The target is a heterokaryon incompatibility protein from Aspergillus subgen. Circumdati.

Target sequence: MDLPRYRYEPLSEPSDIRVIELGTNKERIEAYISHVSISNSSFQALSYTWGNQEQANEAIILDEHGSSIGSIPLTKNLSDALGNLRDARELKSKVLWIDQICINQLDEKEKSHQAAMMKDIYSCAKQVITYLGPVVVPKEKR

Starting nanobody (VHH), numbered sequentially along the chain: QVQLQESGGGLVQPGGSLRLSCAASGTIKRIFFMGWYRQAPGKERELVASIWLLGSTNYAESVEGRFTISRDNVKNTLYLQMNSLKPEDTAMYYCRDFEGKSWGQGTQVTVSS

Co-folded model of the target and the binder:
Amino acid sequence: MDLPRYRYEPLSEPSDIRVIELGTNKERIEAYISHVSISNSSFQALSYTWGNQEQANEAIILDEHGSSIGSIPLTKNLSDALGNLRDARELKSKVLWIDQICINQLDEKEKSHQAAMMKDIYSCAKQVITYLGPVVVPKEKR
Amino acid sequence: QVQLQESGGGLVQPGGSLRLSCAASGTIKRIFFMGWYRQAPGKERELVASIWLLGSTNYAESVEGRFTISRDNVKNTLYLQMNSLKPEDTAMYYCRDFEGKSWGQGTQVTVSS
């Protein structure tokens, strides 16, 4: 049975954002989505470099009981970043804001509002995590 | 509809320890991601520690290494273990459900020599 795309619930207040909490399952990217005020300083904002925008994987969204309730497609670069962050033992908190996941990309009004908030989101985050991308393996010349 | 009751505050000397409790009743799914806030006189409330559904924890820089947040899902209770207390930790301490709009009454922590 194919898992449907995650259906976002609307944000309730103008200052609300979504954050994710990464799960620990090493076989796939799992996350729980929560709505919080931007003033909640316990999230980290992910900053990552542009890379190949090709869809390569998906995040499985869990409900509060651990059941899979939908999927969100991920670009290769973001999938790699989330895998590394999930597995980073030194990172005690896996609560993240990530524009690709935390903004409903199919809602143009929300996208515009959240885009206008992005400076504030990065400023309110506990820290900004910068992911520089994976090691690029040179293609063999023939 | 989560109701919150804080306890465990008191008067303690510098270097001492306290353990705060937050008993939650009502809809159980909201206890899963919660936090402790504090408010000193004349200051804004600040988030001190949070614990999230899948186990992530966060701490304010001023308490990291000294305070530990935990929960007991059987008792529906959130805890804050506070060690190596300093006069700067003097405040009213509140627990809060992150999706909720209400606060508890709070529990006073006073650290004085």

All structures and outcomes below are computational predictions, and none has been tested experimentally.

The first candidate changes binder Ser56 to Gln and Glu99 to Asp. Ser56, in CDR2, hydrogen-bonds to target Glu21 and the backbone of target Lys94, while Glu99, in CDR3, only grazes target His35. With these changes, the binder is predicted to bind far more loosely. No reliable pose emerges, possibly because the longer glutamine cannot fit where serine makes its short bonds. The starting design remains the current lead.

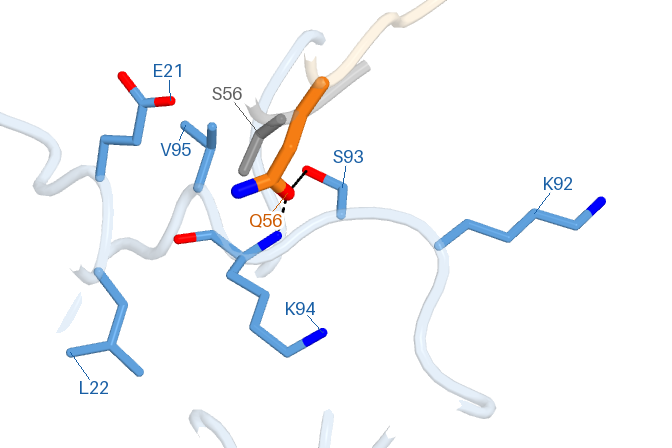
Ser56 to Gln near target Glu21 and Lys94, with the old side chain gray, the new one orange and target residues blue. In every panel, a dashed line is a polar contact in that particular model; a bond that most other predictions lack is treated as absent in the text.

The next candidate changes Leu54 to Ile and Gly55 to His. Both original CDR2 residues hydrogen-bond to target Glu21 through their backbones, and Leu54 also rests against target Glu21 and Tyr32. The variant shows greatly reduced predicted binding. Its placement is uncertain; branching near the backbone or the loss of a flexible glycine may distort the turn around Glu21.

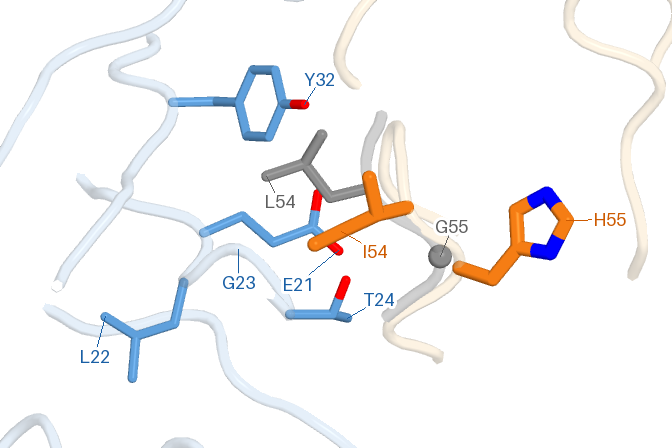
Leu54 to Ile and Gly55 to His near target Glu21 and Tyr32.

Trp52 to Asp is paired with Ser56 to Lys. Trp52 covers target Val19, Glu21, Val36 and Val95, beside the hydrogen bonds of Ser56. The predicted result is much worse binding, with no dependable pose. Aspartate probably suits this site poorly, since it removes cover from the valines and brings a negative charge toward Glu21.

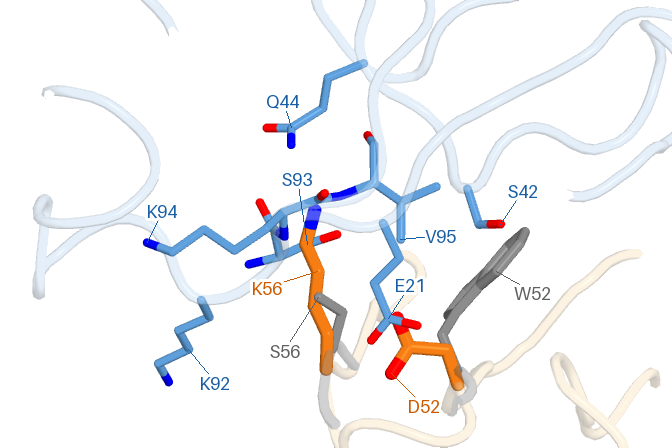
Trp52 to Asp and Ser56 to Lys, laid onto the earlier pose, near target Glu21, Lys94 and Val95.

Another candidate changes Trp52 to Val, over the same valine patch, and Glu99 to Gln, at the faint contact with target His35. The pair is expected to hurt binding severely. The binder cannot be placed with confidence, which suggests that position 52 needs size as well as hydrophobicity, although Gln99 may contribute.

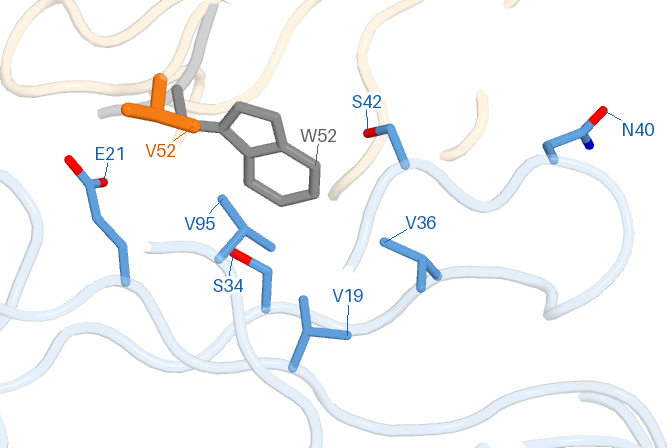
Trp52 to Val near target Val19, Val36 and Val95.

Lys29 to His is combined with Gly55 to Asn. Lys29, in CDR1, brushes target Glu64, and the Gly55 backbone bonds to target Glu21. Once both are replaced, modelled binding is far looser. No clear pose remains, perhaps because the CDR2 turn needs a shape that glycine adopts most easily.

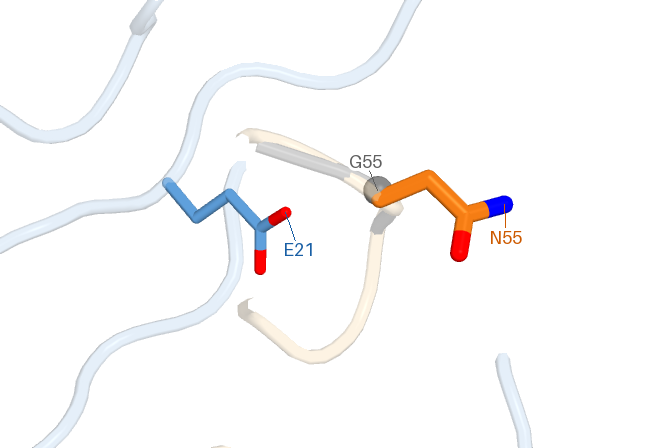
Gly55 to Asn beside target Glu21.

Binder Phe32 and Phe98 are each changed to Trp. They make only marginal contact with target Glu64 and Asn40, respectively. This variant shows reduced binding in the prediction. Trp32 now lies against target Tyr32 and Trp98 against target Val36, but these added contacts do not explain the loss.

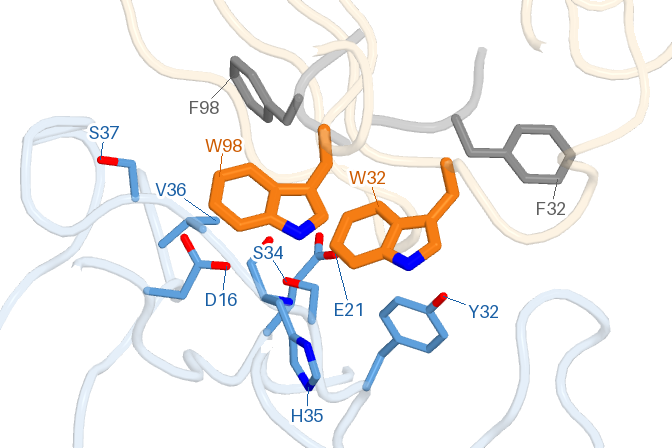
Phe32 to Trp and Phe98 to Trp near target Tyr32 and Val36.

The following candidate changes Phe32 to Met and Leu54 to Lys. Phe32 skims target Glu64, while Leu54 lies along target Glu21 and Tyr32. The computed outcome is about the same binding, and the current lead is kept. Met32 contacts target Tyr32 and Glu64, and Lys54 preserves the leucine's packing and backbone bond, plausibly using its long aliphatic stem for the packing. Gains elsewhere, including a salt bridge from binder Lys101 to target Asp16, bring no evident net benefit.

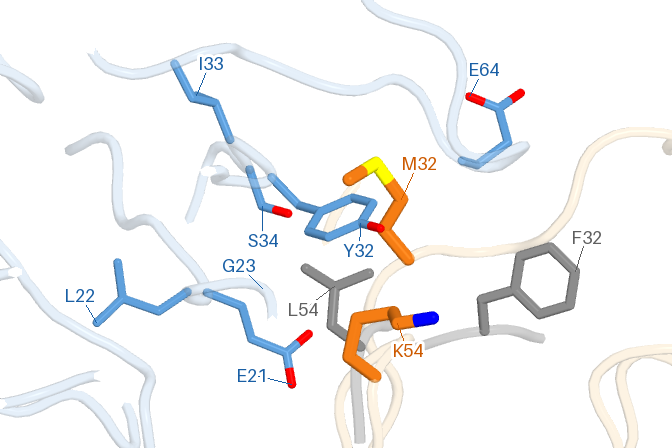
Phe32 to Met and Leu54 to Lys near target Glu21, Tyr32 and Glu64.

Lys29 to Asn is then tried with Gly55 to Asn, altering the light touch on target Glu64 and the turn bonded to target Glu21. Together they are predicted to hurt binding. The pose is again unresolved. Both candidates carrying Asn55 lose ground, which points to the glycine, though neither tests it alone.

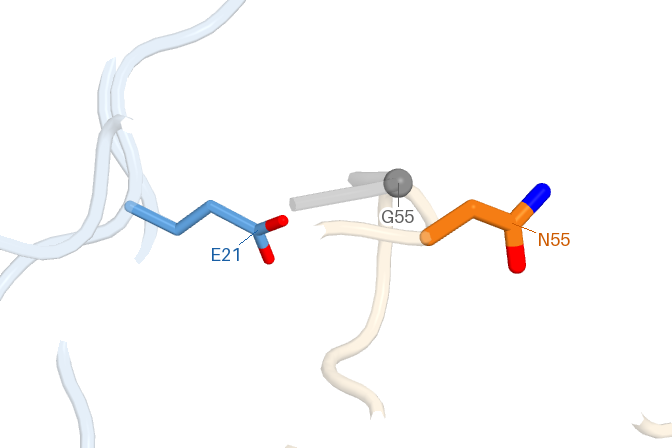
Gly55 to Asn next to target Glu21.

The next changes are Phe32 to Arg and Trp52 to Phe. Phe32 scarcely reaches target Glu64, and Trp52 spans the target's valine patch and Glu21. With both in place, the binder is predicted to bind more tightly, and this candidate becomes the current lead. Arg32 forms a salt bridge with Glu64, and Phe52 sits against target Glu21, Ser42 and Val95. Binder Phe33 also reaches target Val19, and binder Glu99 hydrogen-bonds to target Tyr32 and Ser34. The charge pair, a better-fitting ring or both could be responsible.

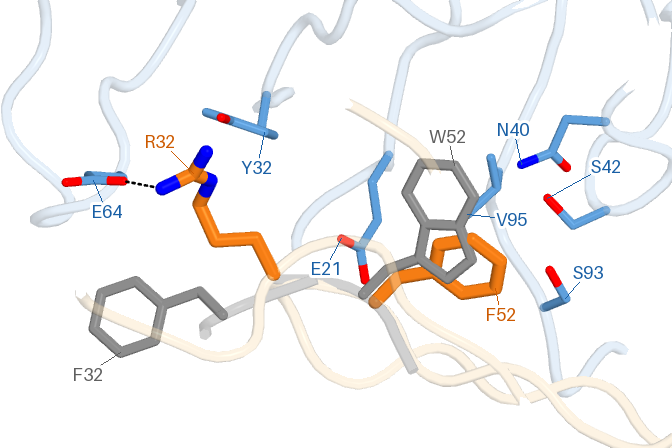
Phe32 to Arg and Trp52 to Phe near target Glu21, Glu64 and Val95.

On this background, Arg32 to Phe is combined with Tyr59 to Met. Arg32 holds the salt bridge to target Glu64, whereas Tyr59 now only grazes target Lys126. The variant shows improved predicted binding and is carried forward. The pose shifts: the restored Phe32 contacts target Tyr32, Ser34, Asp63 and Glu64, and Met59 has no stable partner. Binder Arg30 gains packing with target Glu9 and hydrogen bonds to target Ile33 and Glu64, while binder Phe33 loses some packing. The salt bridge thus appears dispensable, and the gain may come from the reseating of CDR1.

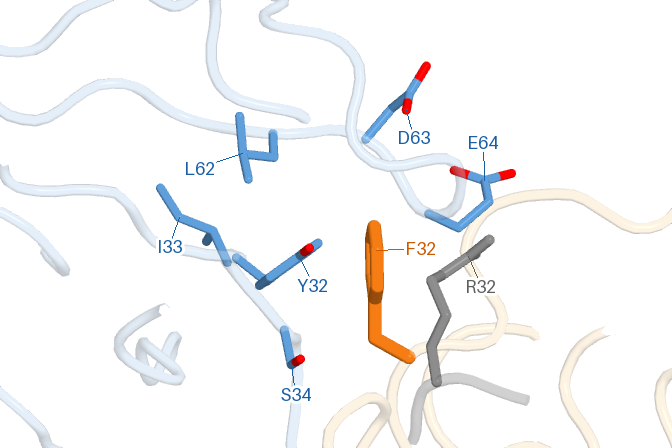
Arg32 to Phe, with the old binder laid onto the new pose, near target Tyr32, Ser34, Asp63 and Glu64.

Arg30 to Tyr and Glu99 to Leu follow. Arg30 engages target Glu9, Ile33 and Glu64, and Glu99 now lies against target His35 and bonds to its backbone. The prediction here is much worse binding. No trustworthy pose is found, possibly because polar anchors in CDR1 and CDR3 are disturbed at once.

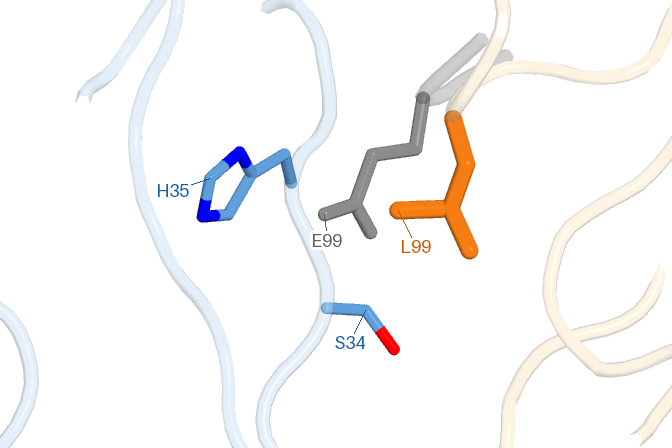
Glu99 to Leu, laid onto the earlier pose, near target Ser34 and His35.

Another candidate changes Phe52 to Glu and Asn58 to Leu. Phe52 covers the target's valine patch, Glu21, Ser34 and Ser42, while Asn58 contacts target Ser42 and hydrogen-bonds to target Lys126. These changes are expected to hurt binding. In a shifted pose, Glu52 bonds to target Ser93 and the Lys94 backbone but sits close to the like-charged Glu21. Leu58 hardly reaches Ser42, and binder Arg30 loses its recently gained contacts. Repulsion and lost bonds probably outweigh the new interactions.

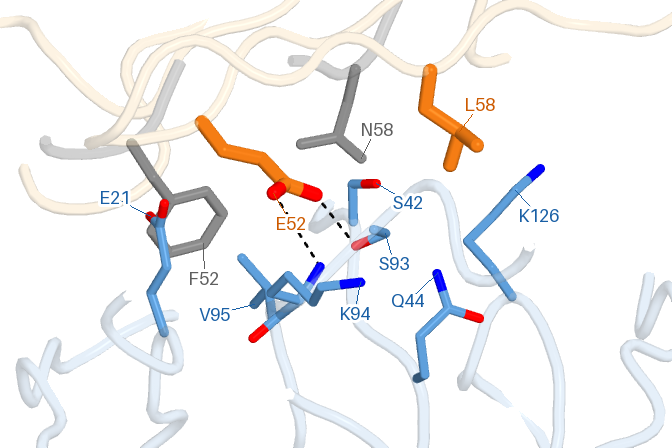
Phe52 to Glu and Asn58 to Leu near target Glu21, Ser42, Ser93 and Lys126.

Binder Phe32 to Tyr is paired with Lys101 to Thr. Phe32 lies among target Tyr32, Ser34, Asp63 and Glu64, and Lys101 forms a salt bridge with target Asp16. After these changes, modelled binding is far looser and the pose is uncertain. The added hydroxyl may be hard to accommodate, or the missing charge pair may matter.

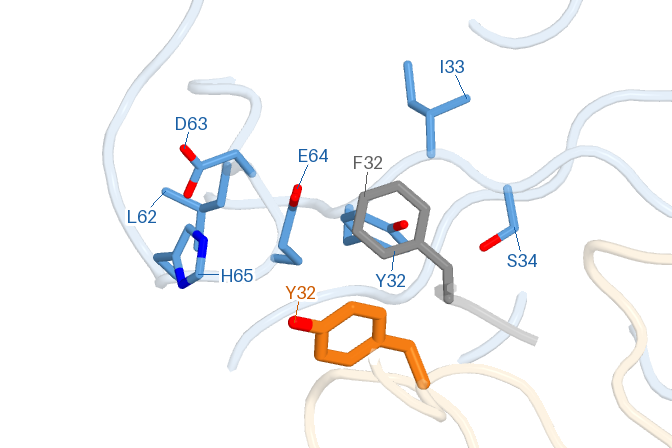
Binder Phe32 to Tyr near target Tyr32, Asp63 and Glu64.

The next candidate changes Phe33 to Glu and Phe98 to Asn. Phe33 rests against target Val36, Asn40 and Ser42, and Phe98 also meets Asn40. This variant shows improved computed binding and becomes the current lead. Glu33 hydrogen-bonds to Ser42, while Asn98 makes no lasting contact. The pose shifts again, and binder Arg30 trades its earlier contacts for packing and hydrogen bonds at target Glu64 and His65. Polar side chains may suit the target's Asn40 and Ser42 loop better than rings do, but the two changes cannot be separated.

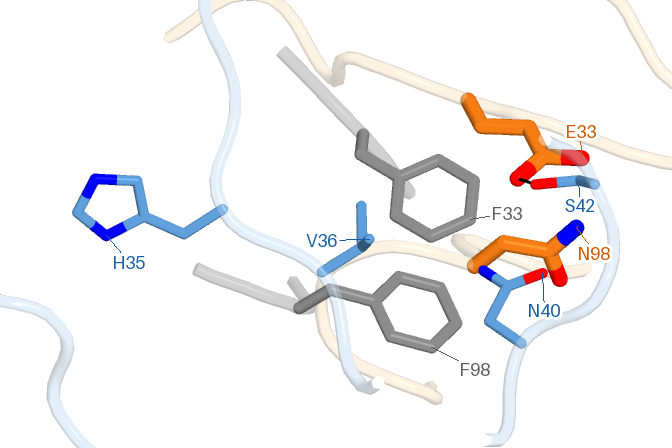
Phe33 to Glu and Phe98 to Asn near target Val36, Asn40 and Ser42.

Lys29 to Gly is tried with Phe52 to Ser. Lys29 brushes target Glu64, and Phe52 presses against target Glu21 and Val95. The predicted result is far worse binding. Gly29 remains peripheral and Ser52 hydrogen-bonds to Glu21. Polar contacts appear elsewhere, but binder Arg30 loses target His65 and binder Leu53 loses target Glu64. The new bonds apparently cannot replace a ring over Val95.

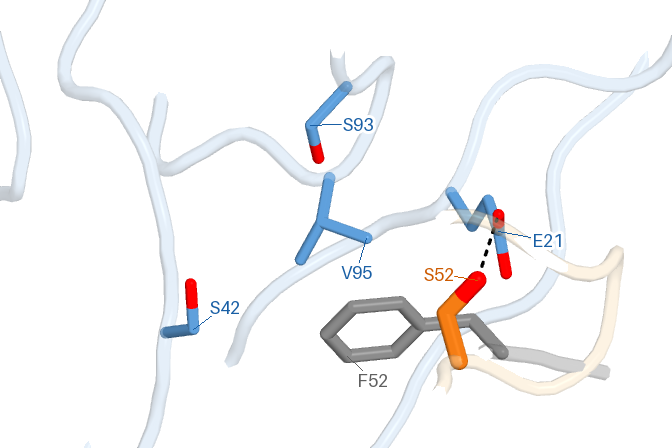
Phe52 to Ser near target Glu21 and Val95.

Arg30 to Leu is combined with Leu53 to Phe. Arg30 hydrogen-bonds to target His65 and the Glu64 backbone, while Leu53 contacts target Tyr32 and Glu64 and bonds through its backbone to target Glu21. The pair is predicted to hurt binding. Phe53 retains the leucine's contacts, whereas Leu30 lies against target Tyr32 and Glu64 without hydrogen bonds, making the loss of arginine the likelier cause.

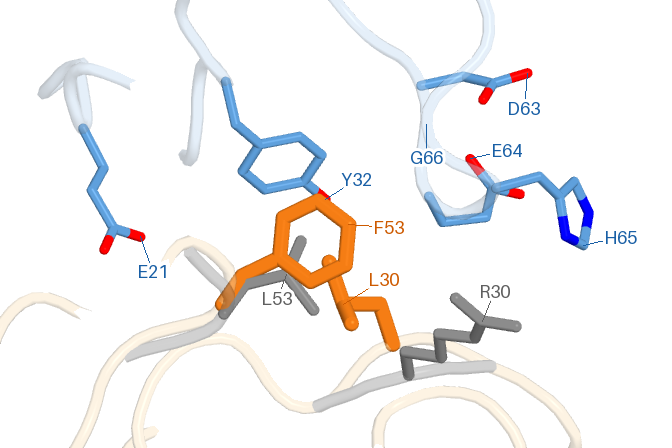
Arg30 to Leu and Leu53 to Phe near target Tyr32, Glu64 and His65.

The best design overall carries Phe33 to Glu, Trp52 to Phe, Tyr59 to Met and Phe98 to Asn. It is predicted to bind far better than the starting nanobody, with a confidently modelled interface.

Final sequence: QVQLQESGGGLVQPGGSLRLSCAASGTIKRIFEMGWYRQAPGKERELVASIFLLGSTNMAESVEGRFTISRDNVKNTLYLQMNSLKPEDTAMYYCRDNEGKSWGQGTQVTVSS

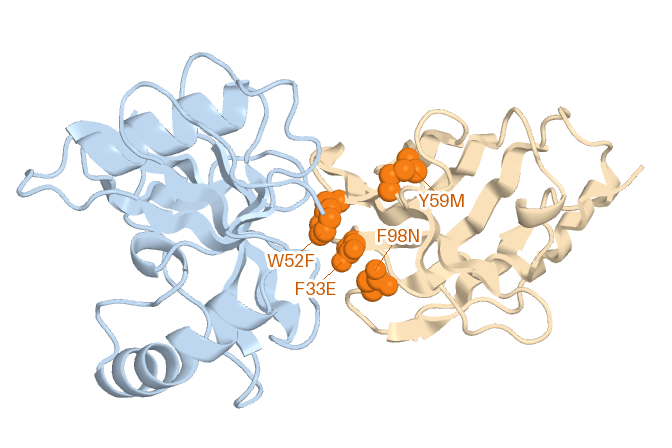
The whole final complex, with the target pale blue, the binder pale orange and side chains that differ from the start as orange spheres.

The predictions favor a binder whose CDR2 wraps around target Glu21, with backbone hydrogen bonds from positions 53 to 56. Glycine is preferred at 55 and a small, hydrogen-bonding serine at 56. Leucines at 53 and 54 cover target Tyr32, although lysine appears tolerated at 54. Position 52 favors an aromatic ring over target Val95, and binder Thr57 and Asn58 extend the interface by bonding to the target's Lys92 backbone and Lys126, respectively.

In CDR1, the predictions favor arginine at 30 for target Glu64 and His65, and phenylalanine at 32, which ends up across target Val19, Glu21, Tyr32, Ser34 and Val36. Glutamate at 33, accompanied by asparagine at 98, suits the loop around target Ser42. Because changes came in pairs, the cautions are inferences: avoid small or acidic residues at 52, replacement of Gly55, long side chains at 56, larger rings at 32 and hydrophobic or aromatic substitutes for Arg30.